The target is a Cyanovirin-N domain-containing protein from leotiomyceta.

Target sequence: MSFHLTAESLRLEENHILSAQLRNADGELVDSSIDLNTIIGNVDGRLEWGGQNFSESAEEVQFGIESENDVPVLRALLKKAGEECAAADVNLSERIVNENGAFVFV

Starting minibinder sequence: QRYRRSYPFKIRDREIFERALRRQREYAERNGIEIIDEEDDEPGYSITFLYPDGTLVEFYRDEDGNYWYGRYVPVRR

A model of the two together, with the target as the first chain:
Amino acid sequence: MSFHLTAESLRLEENHILSAQLRNADGELVDSSIDLNTIIGNVDGRLEWGGQNFSESAEEVQFGIESENDVPVLRALLKKAGEECAAADVNLSERIVNENGAFVFV
Amino acid sequence: QRYRRSYPFKIRDREIFERALRRQREYAERNGIEIIDEEDDEPGYSITFLYPDGTLVEFYRDEDGNYWYGRYVPVRR
Repeated sequence: MSFHLTAESLRLEENHILSAQLRNADGELVDSSIDLNTIIGNVDGRLEWGGQNFSESAEEVQFGIESENDVPVLRALLKKAGEECAAADVNLSERIVNENGAFVFV
Repeated sequence: QRYRRSYPFKIRDREIFERALRRQREYAERNGIEIIDEEDDEPGYSITFLYPDGTLVEFYRDEDGNYWYGRYVPVRR
């Protein structure tokens, strides 16, 4: 299940902190965050799970729920090795879940 | 020619657009990437780069002043 369906005030802070109030097992909203720089990197202009520090070589970092697919998408303009930029995106629900009111990388 | 489905990326900050375009032009010059179109019709602007594999990269400013980046990868036939 996509974590945004059990979240309130879901937003991206400082280009790399995913924050929300997440519903826990008791149905209560709990403040939670996860630093995407610990789990996402920039591999030659692509957002890669398991990497680090994507925001350090990113510009125009954007986050939102895409209405067409109803999924939480991170987007950025990433710097490649040749210094040119490439637009990249990733569905954060691919590898992030709400586990009892906490963001968990899986 | 057909391209993989993609959507243009909105760049909200003019300074970022100008920096990204400058980097793209420098990269294109170093690597022989062809500029196949450039139109500067205020309030609009566009420039399109053609890579050897057929990929197009486009930077543009629309009539409302929004900045955009597009990358279009050809589909093999």

All structures and binding outcomes described here are computed predictions, not measurements.

## Design 1: S6P and Y69R

Together, S6P and Y69R are predicted to be strongly deleterious. In the starting binder, Ser6 makes no lasting contact, whereas Tyr69, on strand 5, lies against target Leu77, Ala86 and Ala87 and hydrogen-bonds to the Cys85 backbone. The variant cannot be placed reliably. A charge probably suits that nonpolar patch poorly, though proline may also distort its own loop. The starting sequence remains the incumbent.

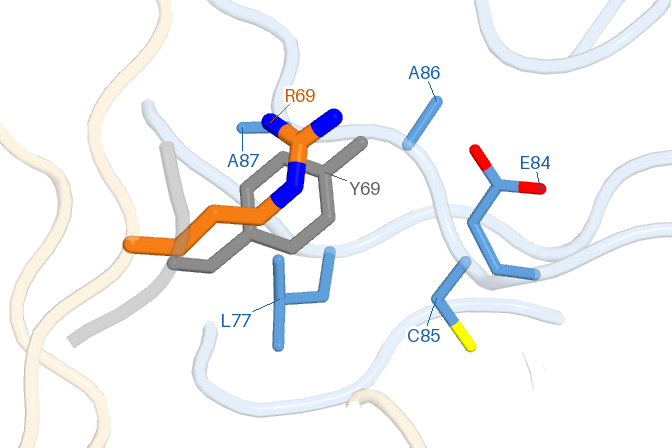
Y69R beside target Leu77, Ala86 and Ala87, with the old side chain gray, the new one orange and target residues blue. The close-ups each come from a single predicted structure, whose polar contacts are dashed; the text follows the consensus of the predictions, so the two can differ.

## Design 2: Y7P and I16V

With Y7P and I16V, the binder is more likely to bind, by the model. Its loop residue Tyr7 hydrogen-bonds to target Glu68, while Pro7 only grazes target Arg75. On helix 1, Val16 rests against target Glu59 and Glu60, as isoleucine does. The contacts do not explain the gain, although proline might stiffen the loop. Both edits carry forward.

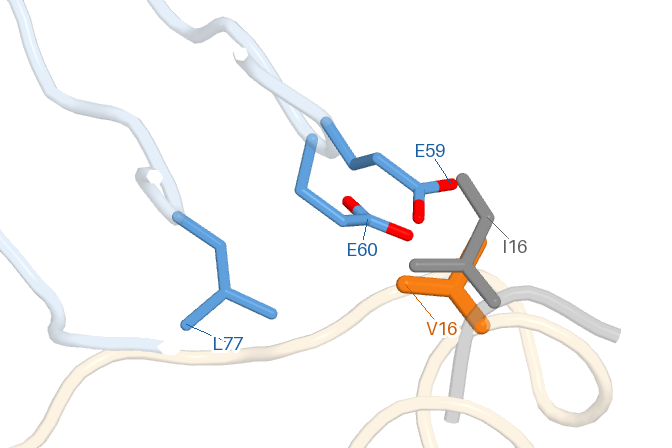
I16V beside target Glu59, Glu60 and Leu77.

## Design 3: V16E and R23E

V16E and R23E make binding much less likely, by the model, and leave no dependable complex. In the incumbent, Val16 touches target Glu59 and Glu60, while Arg23 forms a salt bridge with Glu59 and leans on target Glu83. Adding carboxylates to this acidic surface plausibly causes repulsion, despite the target's nearby Lys79.

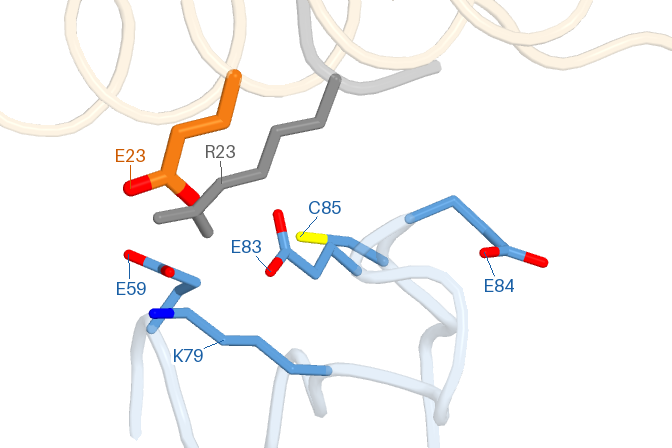
R23E among target Glu59, Lys79 and Glu83.

## Design 4: F9R

F9R alone is predicted to be severely deleterious. The binder's Phe9 reaches from a loop into a site made of target Glu60, Gln62, Arg75, Ala76, Leu77 and Ala87. With arginine there, the model finds no convincing arrangement. The ring presumably covers nonpolar surface where a charged group is costly to bury, especially beside Arg75.

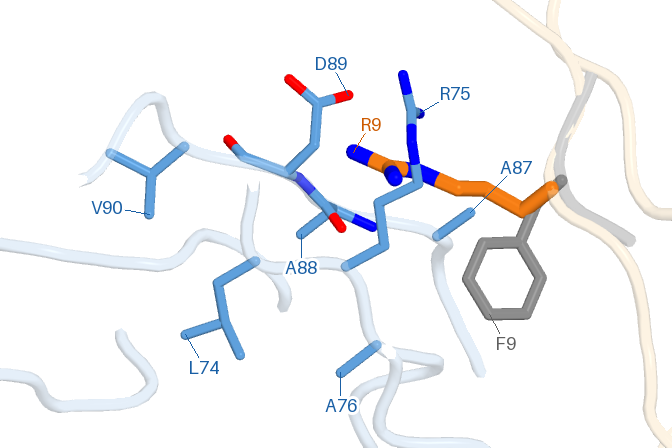
F9R, overlaid on the incumbent's pose, near target Arg75, Ala76 and Ala87.

## Design 5: F9R and I11S

Pairing F9R with I11S leaves the binder far less likely to bind, by the model, and its placement uncertain. Besides losing the Phe9 ring, the loop gives up the Ile11 side chain that rests on target Glu60. Since F9R is damaging enough alone, serine's own effect cannot be read.

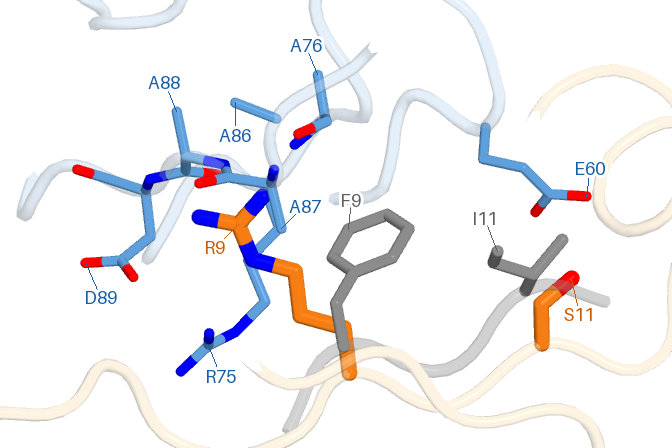
F9R and I11S, overlaid on the incumbent's pose, near target Glu60, Arg75 and Ala87.

## Design 6: K10R and Y27I

The combination of K10R and Y27I is predicted to be deleterious. Binder residue 10 keeps its backbone hydrogen bond to target Gln62. On helix 1, Tyr27 covers target Gly82 and Glu84, but Ile27 reaches only Glu84. Binder Tyr51 gains a hydrogen bond to Glu84, while Arg30 and Tyr69 lose hold of target Gly82 and Leu77, respectively. The missing ring seems the likelier cause, though neither edit is isolated.

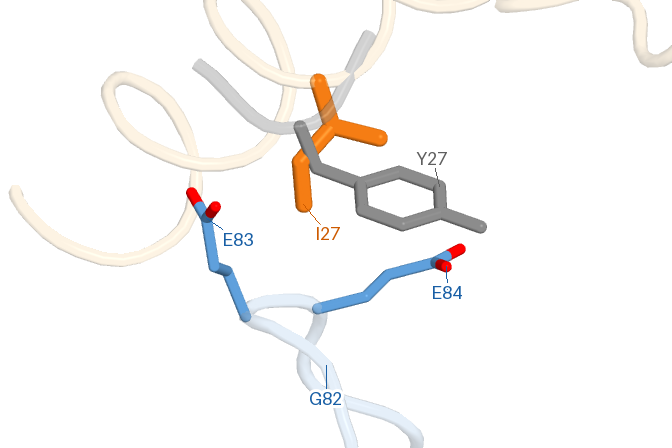
Y27I beside target Gly82, Glu83 and Glu84.

## Design 7: F9R and Y69F

A binder carrying F9R and Y69F is much less likely to bind, by the model, and yields no trustworthy pose. Phe69 retains the ring that Tyr69 lays on target Leu77, Ala86 and Ala87, dropping just the hydroxyl. Any effect of that small change is probably masked by the loss of Phe9.

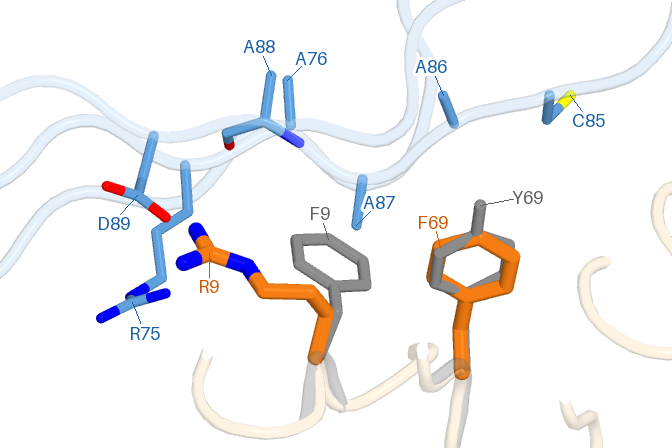
F9R and Y69F, overlaid on the incumbent's pose, near target Arg75, Ala86 and Ala87.

## Design 8: V16M and R30K

The prediction for V16M with R30K is strongly deleterious, with no reliable docking. The incumbent's Val16 fits against target Glu59 and Glu60, and its Arg30 hydrogen-bonds to the target's Gly82 backbone. Methionine may crowd the first site, or lysine may fail to reproduce arginine's reach at the second.

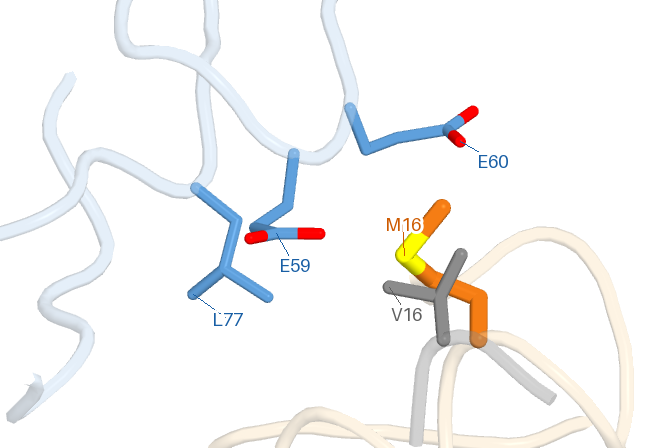
V16M beside target Glu59, Glu60 and Leu77.

## Design 9: I36V and R71E

I36V and R71E are predicted to be beneficial, and both join the incumbent. Neither binder position, 36 on strand 2 or 71 on strand 5, touches the target consistently before or after. Contacts therefore offer no explanation; altered internal packing or overall charge might contribute.

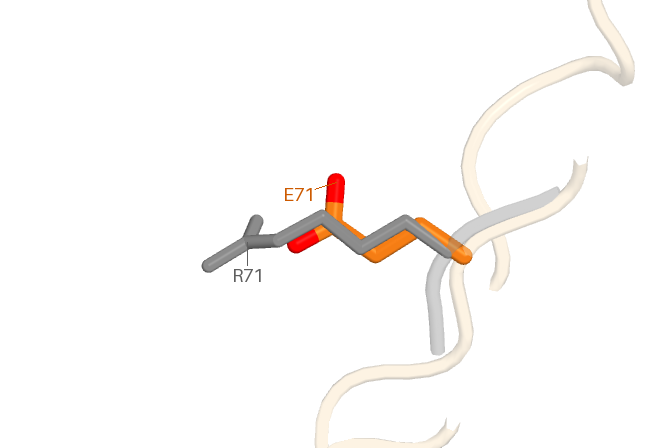
R71E, with no target residue close enough to be drawn.

## Design 10: Q24N

Q24N makes binding more likely, by the model. On helix 1, Gln24 merely brushes target Glu84, whereas Asn24 settles against it and hydrogen-bonds to the target's Cys85 backbone. The shorter amide appears better placed to meet this strand.

Nearby, binder Ala20 now meets Cys85, and Arg23 switches its salt bridge from target Glu59 to Glu83. Binder Ile11 and Arg12 lose their packing against target Leu77 and Gln62, respectively. This design becomes the incumbent.

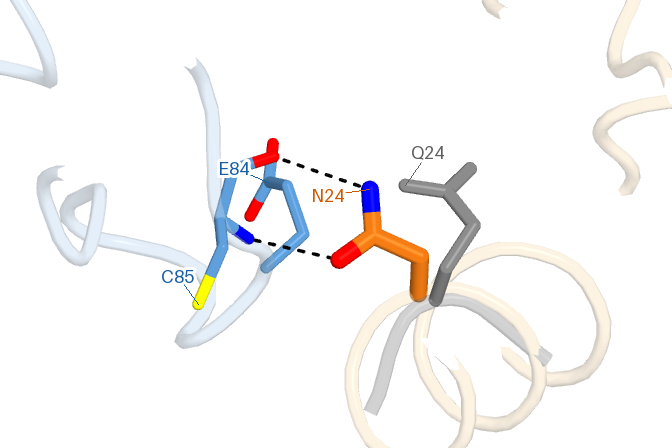
Q24N beside target Glu84 and Cys85.

## Design 11: F9Y and A20M

Introducing F9Y and A20M is predicted to be highly deleterious. Tyr9 keeps phenylalanine's neighbours and adds a hydrogen bond to the target's Glu60 backbone. Met20 extends alanine's contact with target Cys85 to Leu77, which binder Ile11 also regains, but Val16 leaves Glu60. These mostly added contacts do not account for the decline. Burying a hydroxyl or accommodating extra bulk may be costly.

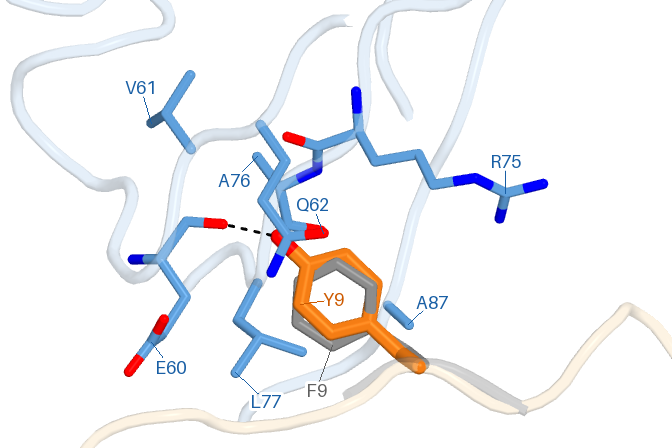
F9Y among target Glu60, Gln62, Arg75 and Leu77.

## Design 12: R19H and Y27N

With R19H and Y27N, binding is less likely, by the model. On helix 1, His19 loses arginine's salt bridge to target Glu59, and Asn27 touches target Glu84 without tyrosine's reach to Gly82. Binder Arg23 gains a hydrogen bond to the target's Glu83 backbone, apparently too little to compensate for the shorter side chains.

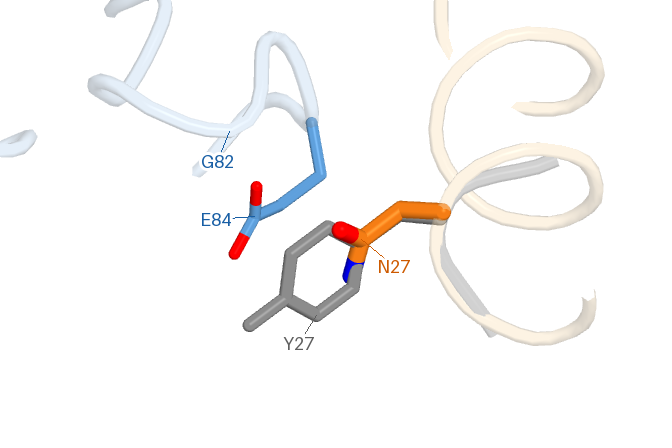
Y27N beside target Gly82 and Glu84.

## Design 13: R19H and R23Y

R19H plus R23Y is predicted to be strongly deleterious. The incumbent's Arg19 and Arg23 pair with target Glu59 and Glu83, and neither replacement holds a steady contact. The binder shifts, separating its Ile11 and Asp13 from target Glu60 and its Val16 from Glu59. This suggests that the arginines help position the helix on the acidic surface.

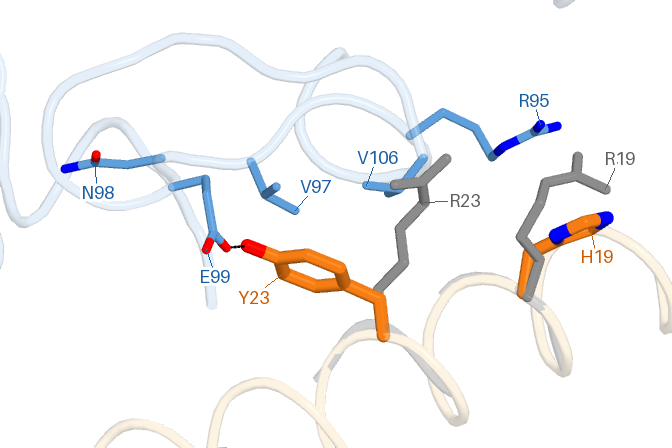
R23Y and R19H, with the old binder overlaid on the new pose and target Arg95, Val97, Asn98 and Glu99 drawn.

## Design 14: Y27R and Y69H

By the model, Y27R and Y69H leave the binder far less likely to bind, and no credible complex emerges. Its Tyr27 normally covers target Gly82 and Glu84, and its Tyr69 covers target Ala86 and Ala87. Flexible arginine and smaller, more polar histidine may be poor substitutes for those broad rings, even with acidic partners available near position 27.

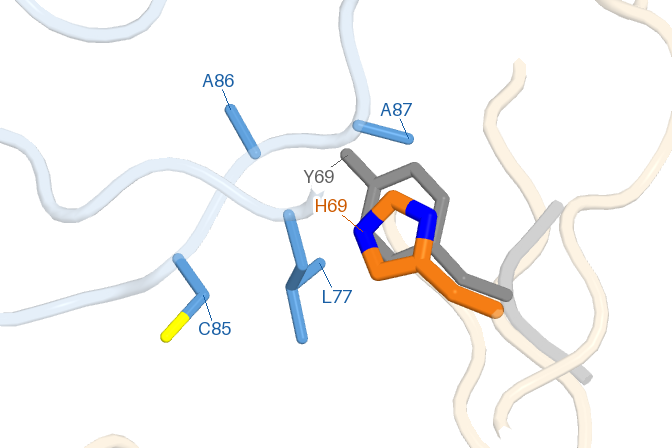
Y69H beside target Leu77, Cys85, Ala86 and Ala87.

## Design 15: R12K

R12K is predicted to be neutral, so the incumbent stands. This binder loop residue hydrogen-bonds to target Glu60 through its own backbone, and lysine preserves both that bond and the positive charge.

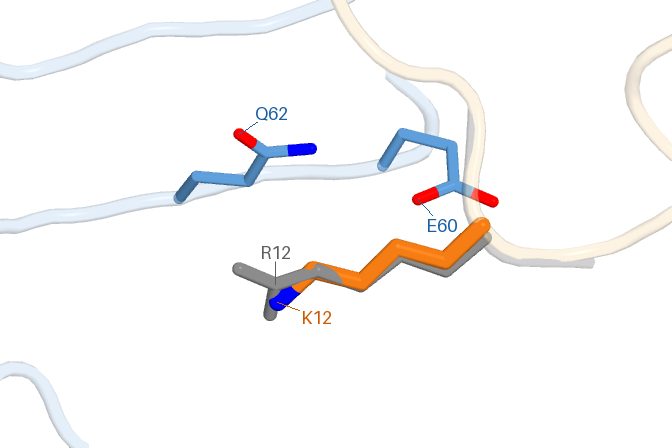
R12K beside target Glu60 and Gln62.

## Design 16: D13S and Y27E

D13S with Y27E is predicted to be severely deleterious. Binder Ser13 retains aspartate's backbone hydrogen bond to target Glu60. Glu27 keeps tyrosine's packing partners and bonds to the target's Glu83 backbone, but brings negative charge close to Glu84.

Binder Glu26 also ends up near Glu83, while Ala20 loses target Cys85, Arg23 its salt bridge and Arg30 its bond to target Gly82. Repulsion along the helix is a reasonable inference, though D13S may contribute.

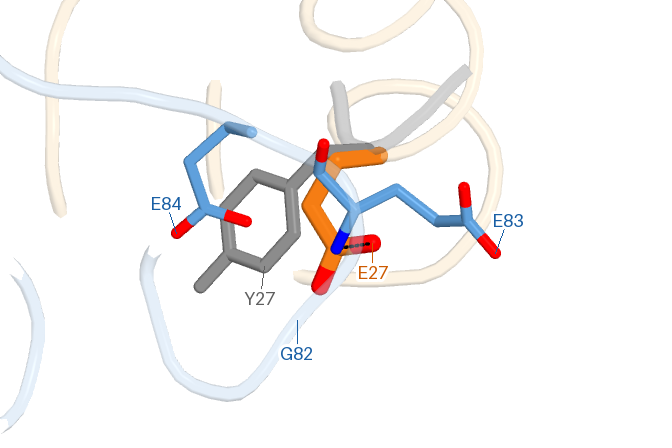
Y27E beside target Gly82, Glu83 and Glu84.

## Design 17: R12E

After R12E, the binder is about as likely to bind as before, by the model, and the edit is not kept. Its backbone hydrogen bond to target Glu60 survives the charge reversal. Together with R12K, this suggests that the main chain matters more here than the side chain.

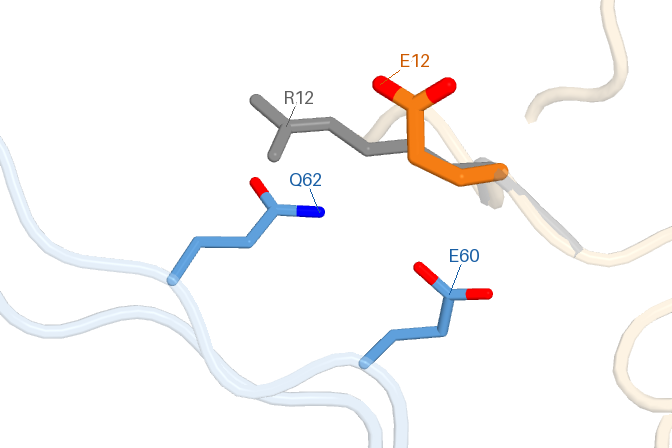
R12E beside target Glu60 and Gln62.

## Design 18: F59D and Y69H

F59D and Y69H make binding much less likely, by the model. Phe59, on binder strand 4, skims target Cys85, while Asp59 has no persistent contact. His69 touches target Leu77 instead of Ala86 and Ala87. Binder Ile11 gains Leu77 and Glu71 bonds to the Ala87 backbone, but Asn24 loses its packing on target Glu84, and Arg23 swaps target Glu83 for Glu59. Polar replacements may unsettle both the interface and the binder's own fold.

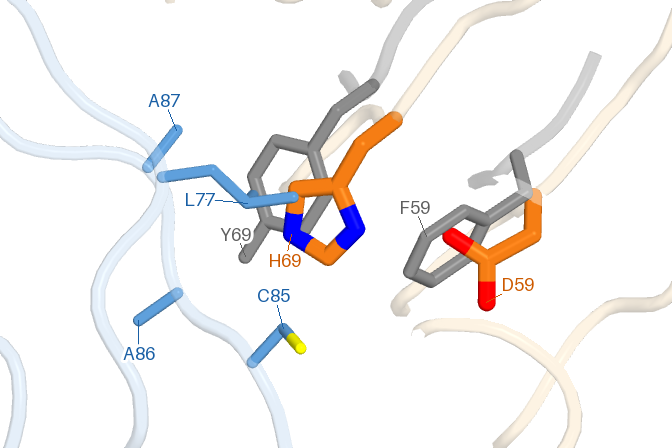
Y69H and F59D near target Leu77, Cys85, Ala86 and Ala87.

## Design 19: R19H and R23W

Combining R19H with R23W is predicted to be strongly deleterious. Binder Trp23 lies against target Lys79 and Cys85, and Arg12 regains target Gln62, but the salt bridges to target Glu59 and Glu83 disappear. Added aromatic packing seems unable to replace that charge pairing.

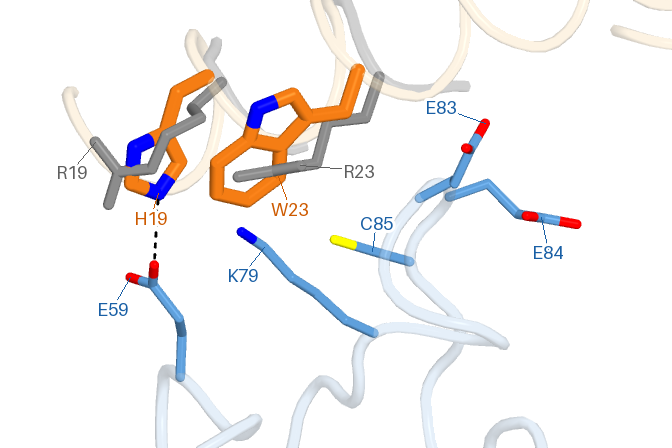
R23W and R19H among target Glu59, Lys79, Glu83 and Cys85.

## What this target wants

The best binder is design 10, which carries Y7P, I16V, Q24N, I36V and R71E and is far more likely to bind than the start, by the model, with a confidently predicted interface.

Final sequence: QRYRRSPPFKIRDREVFERALRRNREYAERNGIEIVDEEDDEPGYSITFLYPDGTLVEFYRDEDGNYWYGEYVPVRR

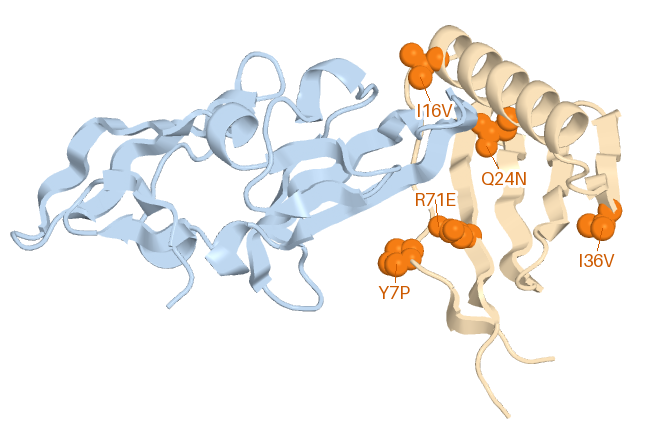
The final complex, with the target pale blue, the binder pale orange and side chains that differ from the start as orange spheres.

The predictions favor aromatic cover for the target's nonpolar strand surface: binder Phe9 against Ala76, Leu77 and Ala87, and binder Tyr69 against Ala86 and Ala87. Alongside, the backbone of binder residues 10, 12 and 13 bonds to target Gln62 and Glu60, with position 12 accepting either charge.

Along helix 1, they favor compact side chains at 16 and 20, arginines at 19 and 23 for target Glu59 and Glu83, and Tyr27 and Arg30 by target Gly82. The short amide of Asn24, bonding to the target's Cys85 backbone, is the only gain traced to a single edit.

The clearest thing to avoid is arginine at binder position 9. With less certainty, because the edits come in pairs, the predictions also disfavor acids at 16, 23 and 27, extra bulk at 9, 16 and 20, loss of the helix's salt bridges, and charged or more polar replacements for Phe59 and Tyr69.